# Design review of an antibody Fv against a Lactobacillaceae DUF2513 domain-containing protein

Target sequence: MKLNYEALRQVMIEMQNQPLRPKQSTIVNNVVKKGFSRSDAIYSLKQAIDGGLIDGSVEADFSNTYYFDLHDITPAGHQFIDSILEDTYWNKVKKVLKEEGIPITVPSITRTIAKIFL

Starting Fv: VH: EVTLKESGPALVKPTQTLTLTCTFSGFSLTTKDNGVGWIRQPPGKALEWLANIYYDDRKFYNPSLKNRLTISKDTSKNQVVLTMTNMDPVDTATYYCARLIGPLLAVWGQGTMVTVSS VL: DIQMTQSPSSLSASVGDRVTITCLASEDIDDYLAWYQQKPGKAPKLLIYAADNLFSGVPSRFSGSGSGTDYTLTISSLQPEDFATYYCQQLLDTPYTFGGGTKVEIK

Co-folded model of the target and the binder:
Amino acid sequence: MKLNYEALRQVMIEMQNQPLRPKQSTIVNNVVKKGFSRSDAIYSLKQAIDGGLIDGSVEADFSNTYYFDLHDITPAGHQFIDSILEDTYWNKVKKVLKEEGIPITVPSITRTIAKIFL
Amino acid sequence: EVTLKESGPALVKPTQTLTLTCTFSGFSLTTKDNGVGWIRQPPGKALEWLANIYYDDRKFYNPSLKNRLTISKDTSKNQVVLTMTNMDPVDTATYYCARLIGPLLAVWGQGTMVTVSS
Amino acid sequence: DIQMTQSPSSLSASVGDRVTITCLASEDIDDYLAWYQQKPGKAPKLLIYAADNLFSGVPSRFSGSGSGTDYTLTISSLQPEDFATYYCQQLLDTPYTFGGGTKVEIK
Repeated sequence: MKLNYEALRQVMIEMQNQPLRPKQSTIVNNVVKKGFSRSDAIYSLKQAIDGGLIDGSVEADFSNTYYFDLHDITPAGHQFIDSILEDTYWNKVKKVLKEEGIPITVPSITRTIAKIFL
Repeated sequence: EVTLKESGPALVKPTQTLTLTCTFSGFSLTTKDNGVGWIRQPPGKALEWLANIYYDDRKFYNPSLKNRLTISKDTSKNQVVLTMTNMDPVDTATYYCARLIGPLLAVWGQGTMVTVSS
Repeated sequence: DIQMTQSPSSLSASVGDRVTITCLASEDIDDYLAWYQQKPGKAPKLLIYAADNLFSGVPSRFSGSGSGTDYTLTISSLQPEDFATYYCQQLLDTPYTFGGGTKVEIK
């Protein structure tokens, strides 16, 4: 499934707005309220955990229903949020990814942020 | 074949601590996505989820039994232990352990009846 | 906590009947629902997971349906071995709460 990096951005914003150990339903529902599909919200949350932006775990059953245990945003996750809150910064990151044909993943976005701003 | 068996005292006095052991075979708590959960059922009543433990030592407890439950594992012995403090006659129930896939109770033990009375 | 209301609490049916059991969640559980069968004196067995997926070895006469807050277990043609108590469980948020059960009895 293709990562929707706007949904990823919104997932990280929503994690920042919540106390420690938020319910997965709260994160997912709030991202959906912002106009994203439930599948994009869930996939972005999984990718954020796998990519080290969120401290947590994800389990799957045989139907690929995902069960999340969410703890907190990692130091790398906070750095990611700081780099993407401004639309100008975010638009620069997206432009580089598109123009250079870079596959959209948490690591590639993170590397692109570092290249542009550090 | 996956099997689980509960063991512990059949009779406990009020205020005492209950210790139950789940011994299992056919899977390992060293393997990703595996876990063991505990469930109870008072005679003639509905099932109640108690606690889960996973391969990476993540632990989840029913909040209604806050501070009474402790769950632990011994992966070398294929065992999980549940401890429940300050037992009361209302805690009289059949106690089950089960293999988890996520929070899903895929395979259940036979159960052990625990009676709490003076 | 997410509360699960199961109905009916009991029903009587004959072999060959179509049986439906309902489970109502107090909030949207997004198909995070399992169904279990329990015969007297026995441990429960998993029938259905993620609202509509049949667990391995479960006969095809069992099916799950529904979405949001409303979920249904259907037995298309009741067999003698299907007389049991059935439970739903939500798996979205802790505590992972069960319904009150539905006892299916011989008519």

The site on this DUF2513 protein comprised a loop and helix from Arg21 to Asn29, the helical Arg38, and strands from Ser57 to Leu70 with a loop at Phe62 and Ser63. All structures and binding outcomes here came from computation, and none was measured.

Numbering is sequential along each chain. Binder residues are labelled heavy-chain or light-chain, and all others belong to the target. Each variant was made from and compared with the reference, the best design up to that point.

## 1. Light-chain 91

Asparagine stood in place of light-chain Leu91, a CDR-L3 residue that grazed Tyr67. Against the reference, predicted binding was worse. The variant could not be placed reliably on the target; a polar amide may have suited the aromatic ring less well.

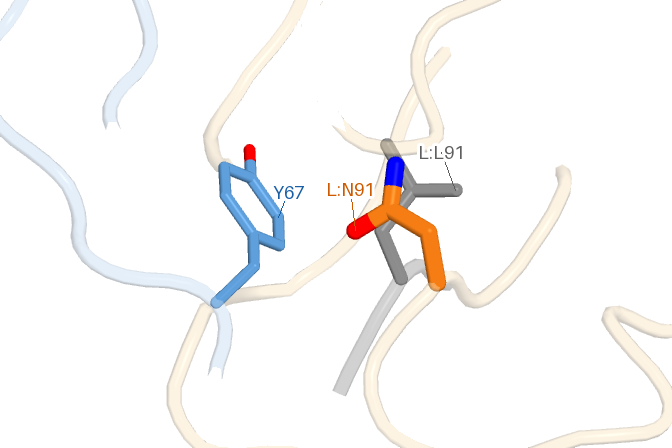
Light-chain Leu91 (gray) and its asparagine replacement (orange) are shown with target Tyr67 (blue). Throughout, dashed lines are the polar contacts of just the one model drawn; the text counts only contacts that most of the models share.

## 2. Light-chain 32

Light-chain Tyr32 in CDR-L1 lay against Thr65, Tyr66 and Tyr67 and hydrogen-bonded to Gln24 and the Tyr66 backbone. Isoleucine in its place diminished predicted binding. No dependable complex emerged, plausibly because isoleucine lacks both ring and hydroxyl.

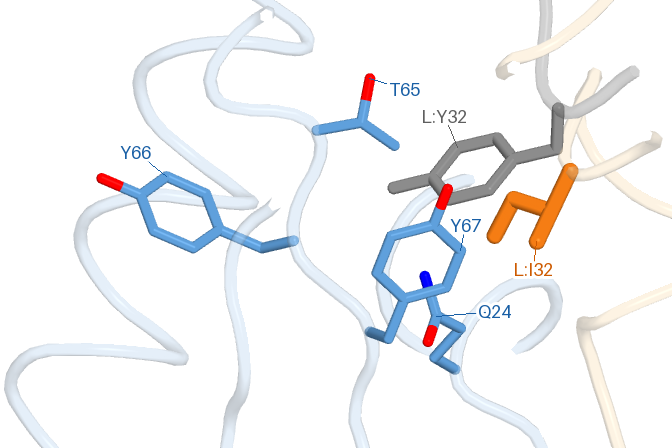
Isoleucine replaces light-chain Tyr32 near target Gln24 and Thr65 to Tyr67.

## 3. Heavy-chain 58 and light-chain 93

Serine took the place of heavy-chain Arg58 (CDR-H2), which hydrogen-bonded to Ser57 and salt-bridged Glu59, and glutamine that of light-chain Asp93 (CDR-L3), which touched Lys23. This binder was expected to bind far less avidly than the reference. Its pose was uncertain, and either lost charge could have mattered.

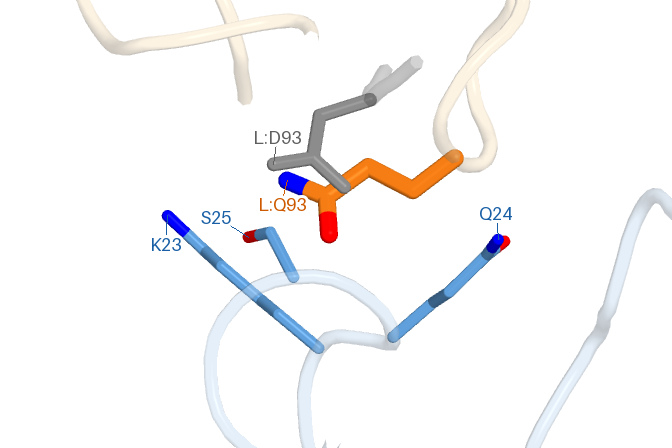
Glutamine replaces light-chain Asp93 near target Lys23 to Ser25.

## 4. Light-chain 31

Light-chain Asp31 in CDR-L1 had no lasting contact with the target. With isoleucine in its place, modelled binding was stronger, and the variant became the reference. Isoleucine only brushed Thr65, so shedding a charge may have mattered as much as that small contact.

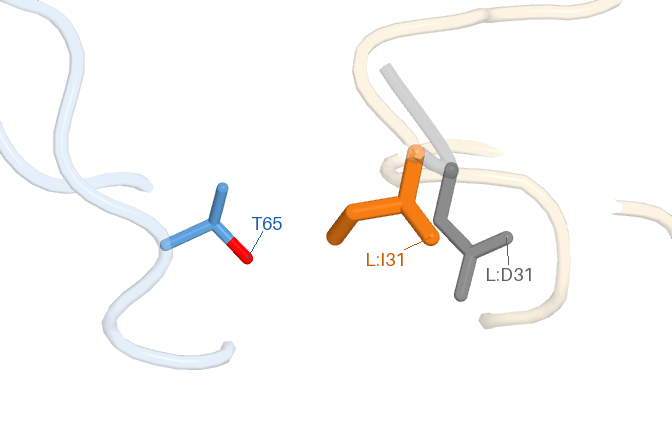
Isoleucine replaces light-chain Asp31 near target Thr65.

## 5. Heavy-chain 60 and light-chain 93

Histidine went in place of heavy-chain Phe60 (CDR-H2), which rested on Asp69, and tryptophan in place of light-chain Asp93, which rested on Lys23. A gain in affinity was predicted, and both were carried forward.

Histidine added a hydrogen bond to Asp69, tryptophan spread across Arg21, Pro22 and Lys23, and heavy-chain Asp33 gained a hydrogen bond to the Ala60 backbone. A donor for the carboxylate and a broad ring on the loop could each have helped.

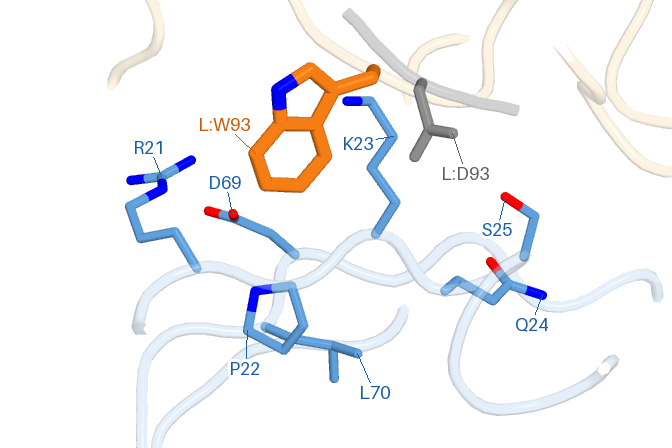
Tryptophan replaces light-chain Asp93 near target Arg21 to Ser25.

## 6. Light-chain 31 and 32

Histidine stood in place of light-chain Ile31, which skimmed Arg38 and Thr65, and tryptophan in place of light-chain Tyr32, the hydrogen-bonding partner of Gln24 and the Tyr66 backbone. In the model, this variant engaged the target far less strongly than the reference did. It had no trustworthy pose; the larger ring may have fitted poorly, though neither mutation was tested alone.

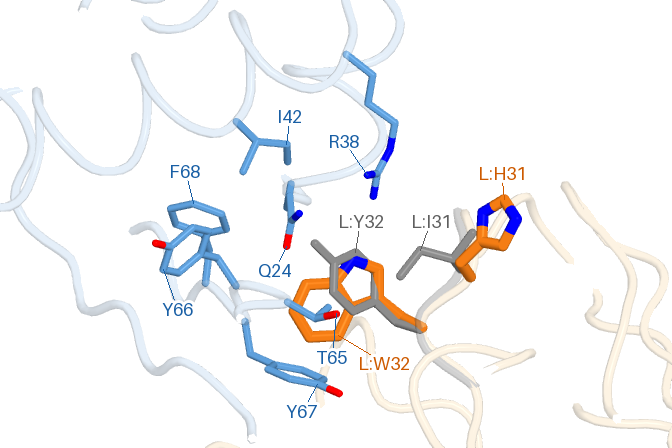
Light-chain His31 and Trp32 are overlaid on the reference pose near target Gln24, Arg38 and Thr65 to Phe68.

## 7. Light-chain 27

Tryptophan was put in place of light-chain Glu27 (CDR-L1), which formed a salt bridge with Lys23. The prediction was far worse than for the reference. Tryptophan scarcely reached the lysine, and hydrogen bonds to Asn29 and the Ala60 backbone disappeared, suggesting that the charge pair helped seat the binder.

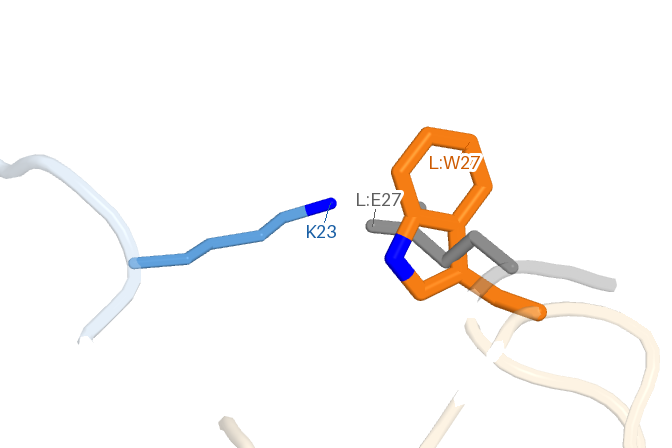
Tryptophan replaces light-chain Glu27 near target Lys23.

## 8. Heavy-chain 60 and light-chain 31

Phenylalanine was examined in place of heavy-chain His60, which hydrogen-bonded to Asp69, with serine in place of light-chain Ile31, which grazed Arg38 and Thr65. Computed binding was greatly diminished. Phenylalanine touched Asp69 without bonding, serine made no stable contact, and the bonds to Asn29 and Ala60 were again lost. Both mutations may have contributed.

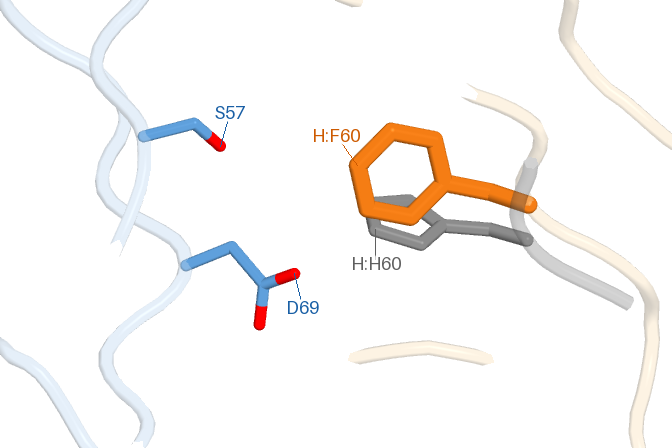
Phenylalanine replaces heavy-chain His60 near target Ser57 and Asp69.

## 9. Heavy-chain 60 and 103

Tyrosine took the place of heavy-chain His60, the partner of Asp69, and valine that of heavy-chain Pro103 (CDR-H3), which lay on Tyr67. The binder was expected to bind much less avidly than the reference. Without a reliable pose, extra bulk at Asp69 and a looser CDR-H3 remained only possible causes.

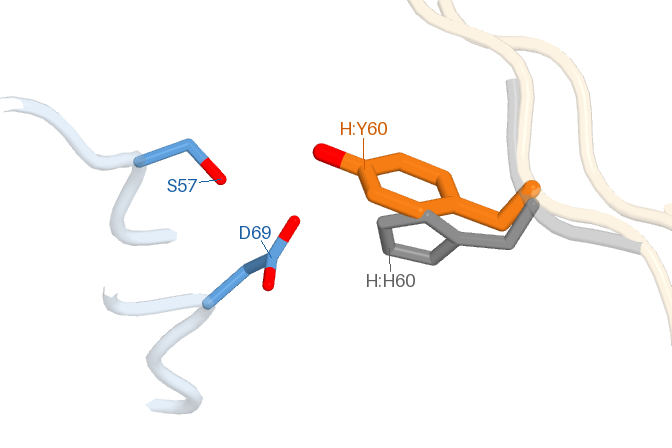
Tyrosine in place of heavy-chain His60 is overlaid on the reference pose near target Ser57 and Asp69.

## 10. Light-chain 31

Light-chain Ile31 lightly touched Arg38 and Thr65. With alanine in its place, predicted binding was weaker than for the reference. Alanine kept neither contact. Since it too is uncharged, isoleucine's nonpolar bulk probably counted for something.

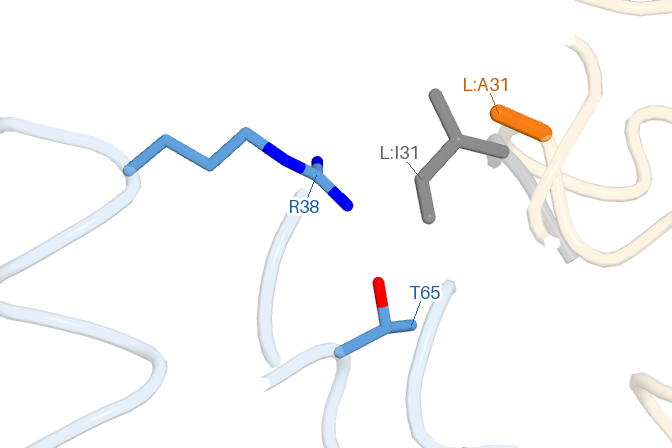
Alanine replaces light-chain Ile31 near target Arg38 and Thr65.

## 11. Heavy-chain 58

Glycine went in place of heavy-chain Arg58, which held Ser57 and Glu59. A large loss in affinity was predicted, and no convincing pose was found. Removing the hydrogen bond and salt bridge was the likely cause, perhaps compounded by glycine's flexibility.

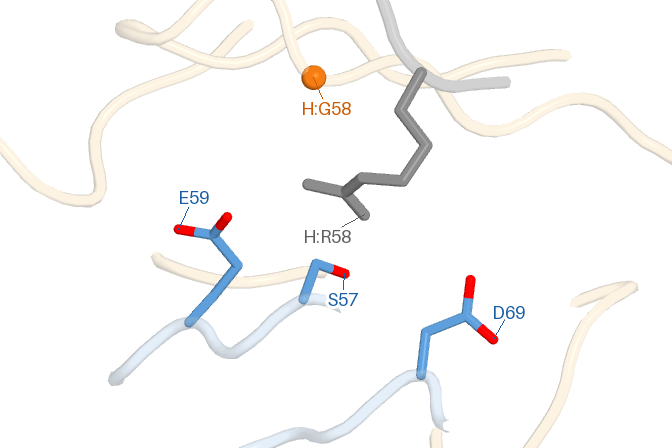
Glycine replaces heavy-chain Arg58 near target Ser57, Glu59 and Asp69.

## 12. Light-chain 92

Glutamate stood in place of light-chain Leu92 (CDR-L3), which leaned on Gln24 and Ser25. In the model, this variant engaged the target more strongly, and it became the reference.

The glutamate hydrogen-bonded to the side chain and backbone of Ser25, and through its own backbone to Gln24. This polar stretch of helix apparently suited an acceptor better than a hydrocarbon. Among other shifts, heavy-chain Arg58 gained a salt bridge to Asp69 and light-chain Tyr49 a hydrogen bond to Ser63.

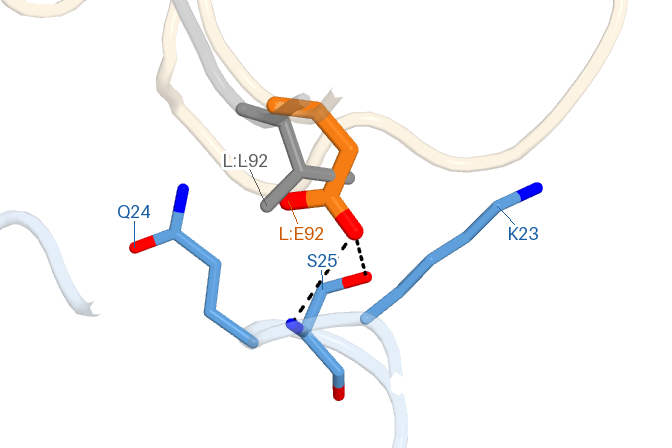
Glutamate replaces light-chain Leu92 near target Lys23 to Ser25.

## 13. Light-chain 49 and 93

Arginine took the place of light-chain Tyr49, a framework residue covering Asp61 to Ser63, and proline that of light-chain Trp93, which covered Arg21 to Lys23. Predicted binding was far worse. Arginine salt-bridged Asp61 and kept the Ser63 hydrogen bond, while proline had no lasting contact. The new charge pair probably could not offset the packing lost on both loops.

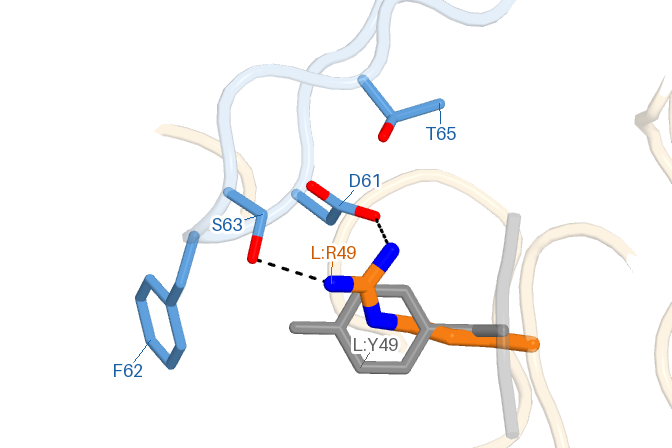
Arginine replaces light-chain Tyr49 near target Asp61 to Ser63.

## 14. Light-chain 32 and 91

Arginine was examined in place of light-chain Tyr32, with isoleucine in place of light-chain Leu91. Both old residues touched Tyr67 and hydrogen-bonded to Gln24, the leucine through its backbone. Together the mutations diminished computed binding. Both new residues met Tyr67, and arginine kept the bond to the Tyr66 backbone. Neither bonded to Gln24, a possible cause, although light-chain Asp30 now did.

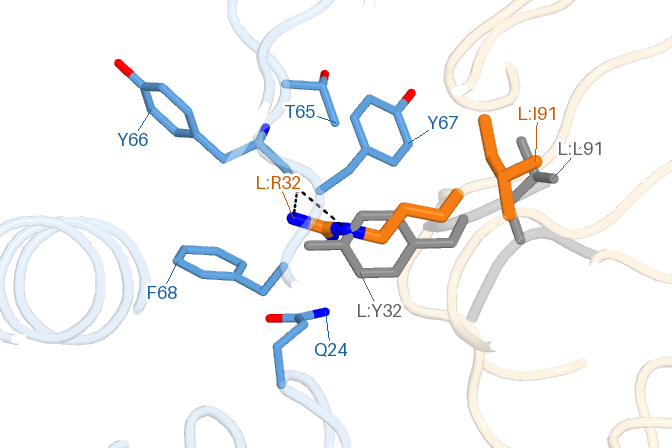
Light-chain Arg32 and Ile91 replace tyrosine and leucine near target Gln24 and Thr65 to Phe68.

## 15. Heavy-chain 103 and light-chain 53

Valine went in place of heavy-chain Pro103, which lay on Tyr67, and leucine in place of light-chain Asn53 (CDR-L2), which brushed Ser63 and Thr65. The binder was expected to bind far less avidly than the reference. Valine still met Tyr67 and leucine grazed Ser63, while heavy-chain contacts shifted around Val58 to Ala60. The contacts did not readily explain so large a drop.

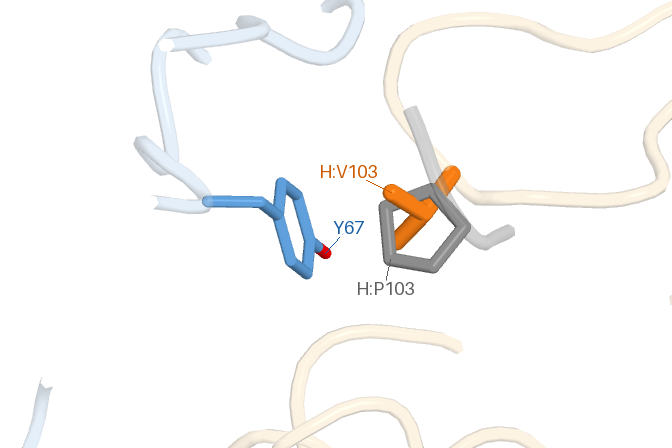
Valine replaces heavy-chain Pro103 near target Tyr67.

## 16. Heavy-chain 60

Heavy-chain His60 hydrogen-bonded to Asp69. With tryptophan in its place, modelled binding was much weaker than for the reference. The larger ring pressed against Arg21 and Asp69 without that bond, suggesting that a compact polar partner mattered more than added surface.

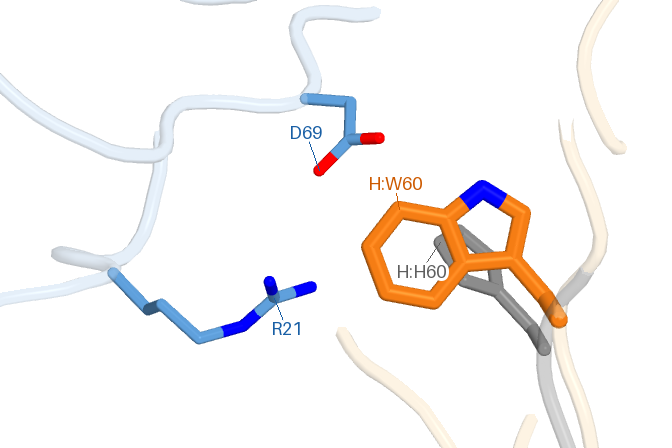
Tryptophan replaces heavy-chain His60 near target Arg21 and Asp69.

## 17. Light-chain 30

Proline was put in place of light-chain Asp30 (CDR-L1), which touched Ser25 and salt-bridged Arg38. Predicted affinity was about level with the reference, which was retained. Proline kept only the Ser25 contact, so the salt bridge appeared dispensable.

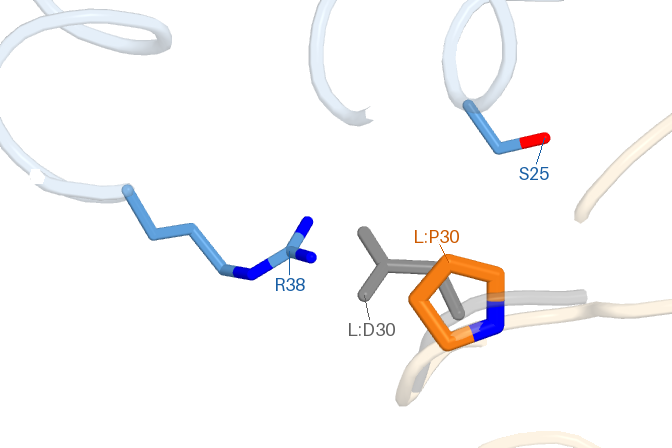
Proline replaces light-chain Asp30 near target Ser25 and Arg38.

## The best design and what the target wants

Variant 12 ranked best, with predicted binding far better than the starting Fv's. It differed from the start by heavy-chain His60 and light-chain Ile31, Glu92 and Trp93.

Final Fv: VH: EVTLKESGPALVKPTQTLTLTCTFSGFSLTTKDNGVGWIRQPPGKALEWLANIYYDDRKHYNPSLKNRLTISKDTSKNQVVLTMTNMDPVDTATYYCARLIGPLLAVWGQGTMVTVSS VL: DIQMTQSPSSLSASVGDRVTITCLASEDIDIYLAWYQQKPGKAPKLLIYAADNLFSGVPSRFSGSGSGTDYTLTISSLQPEDFATYYCQQLEWTPYTFGGGTKVEIK

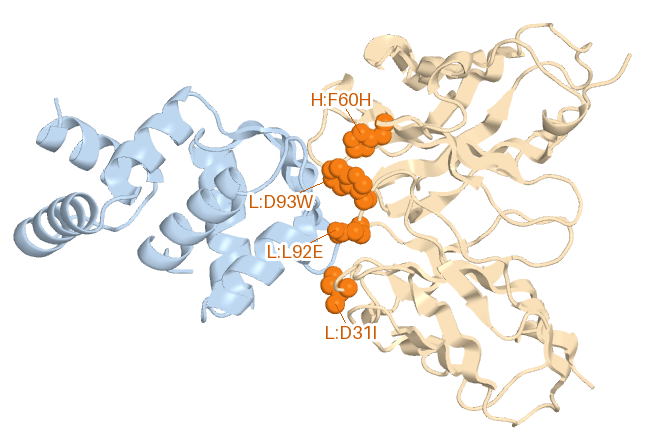
The final complex is shown with the target pale blue, the binder pale orange and the side chains that differ from the start as orange spheres.

Along the target's strands, the predictions favored partners for the acidic Glu59 and Asp69: positively charged heavy-chain Arg58 and compact, hydrogen-bonding heavy-chain His60. Around Lys23 to Ser25 they favored carboxylates, at light-chain Glu27 and Glu92. Near Thr65 to Tyr67 they preferred the ring and hydroxyl of light-chain Tyr32, supported by nonpolar light-chain Ile31 and Leu91.

Aromatic cover of the two target loops by light-chain Tyr49 and Trp93 also appeared favorable, as did heavy-chain Pro103 on Tyr67, although these positions were only changed alongside others. The predictions argued against stripping the charges that faced Lys23 and Glu59, shrinking light-chain Ile31, or trading a specific polar contact for tryptophan's bulk.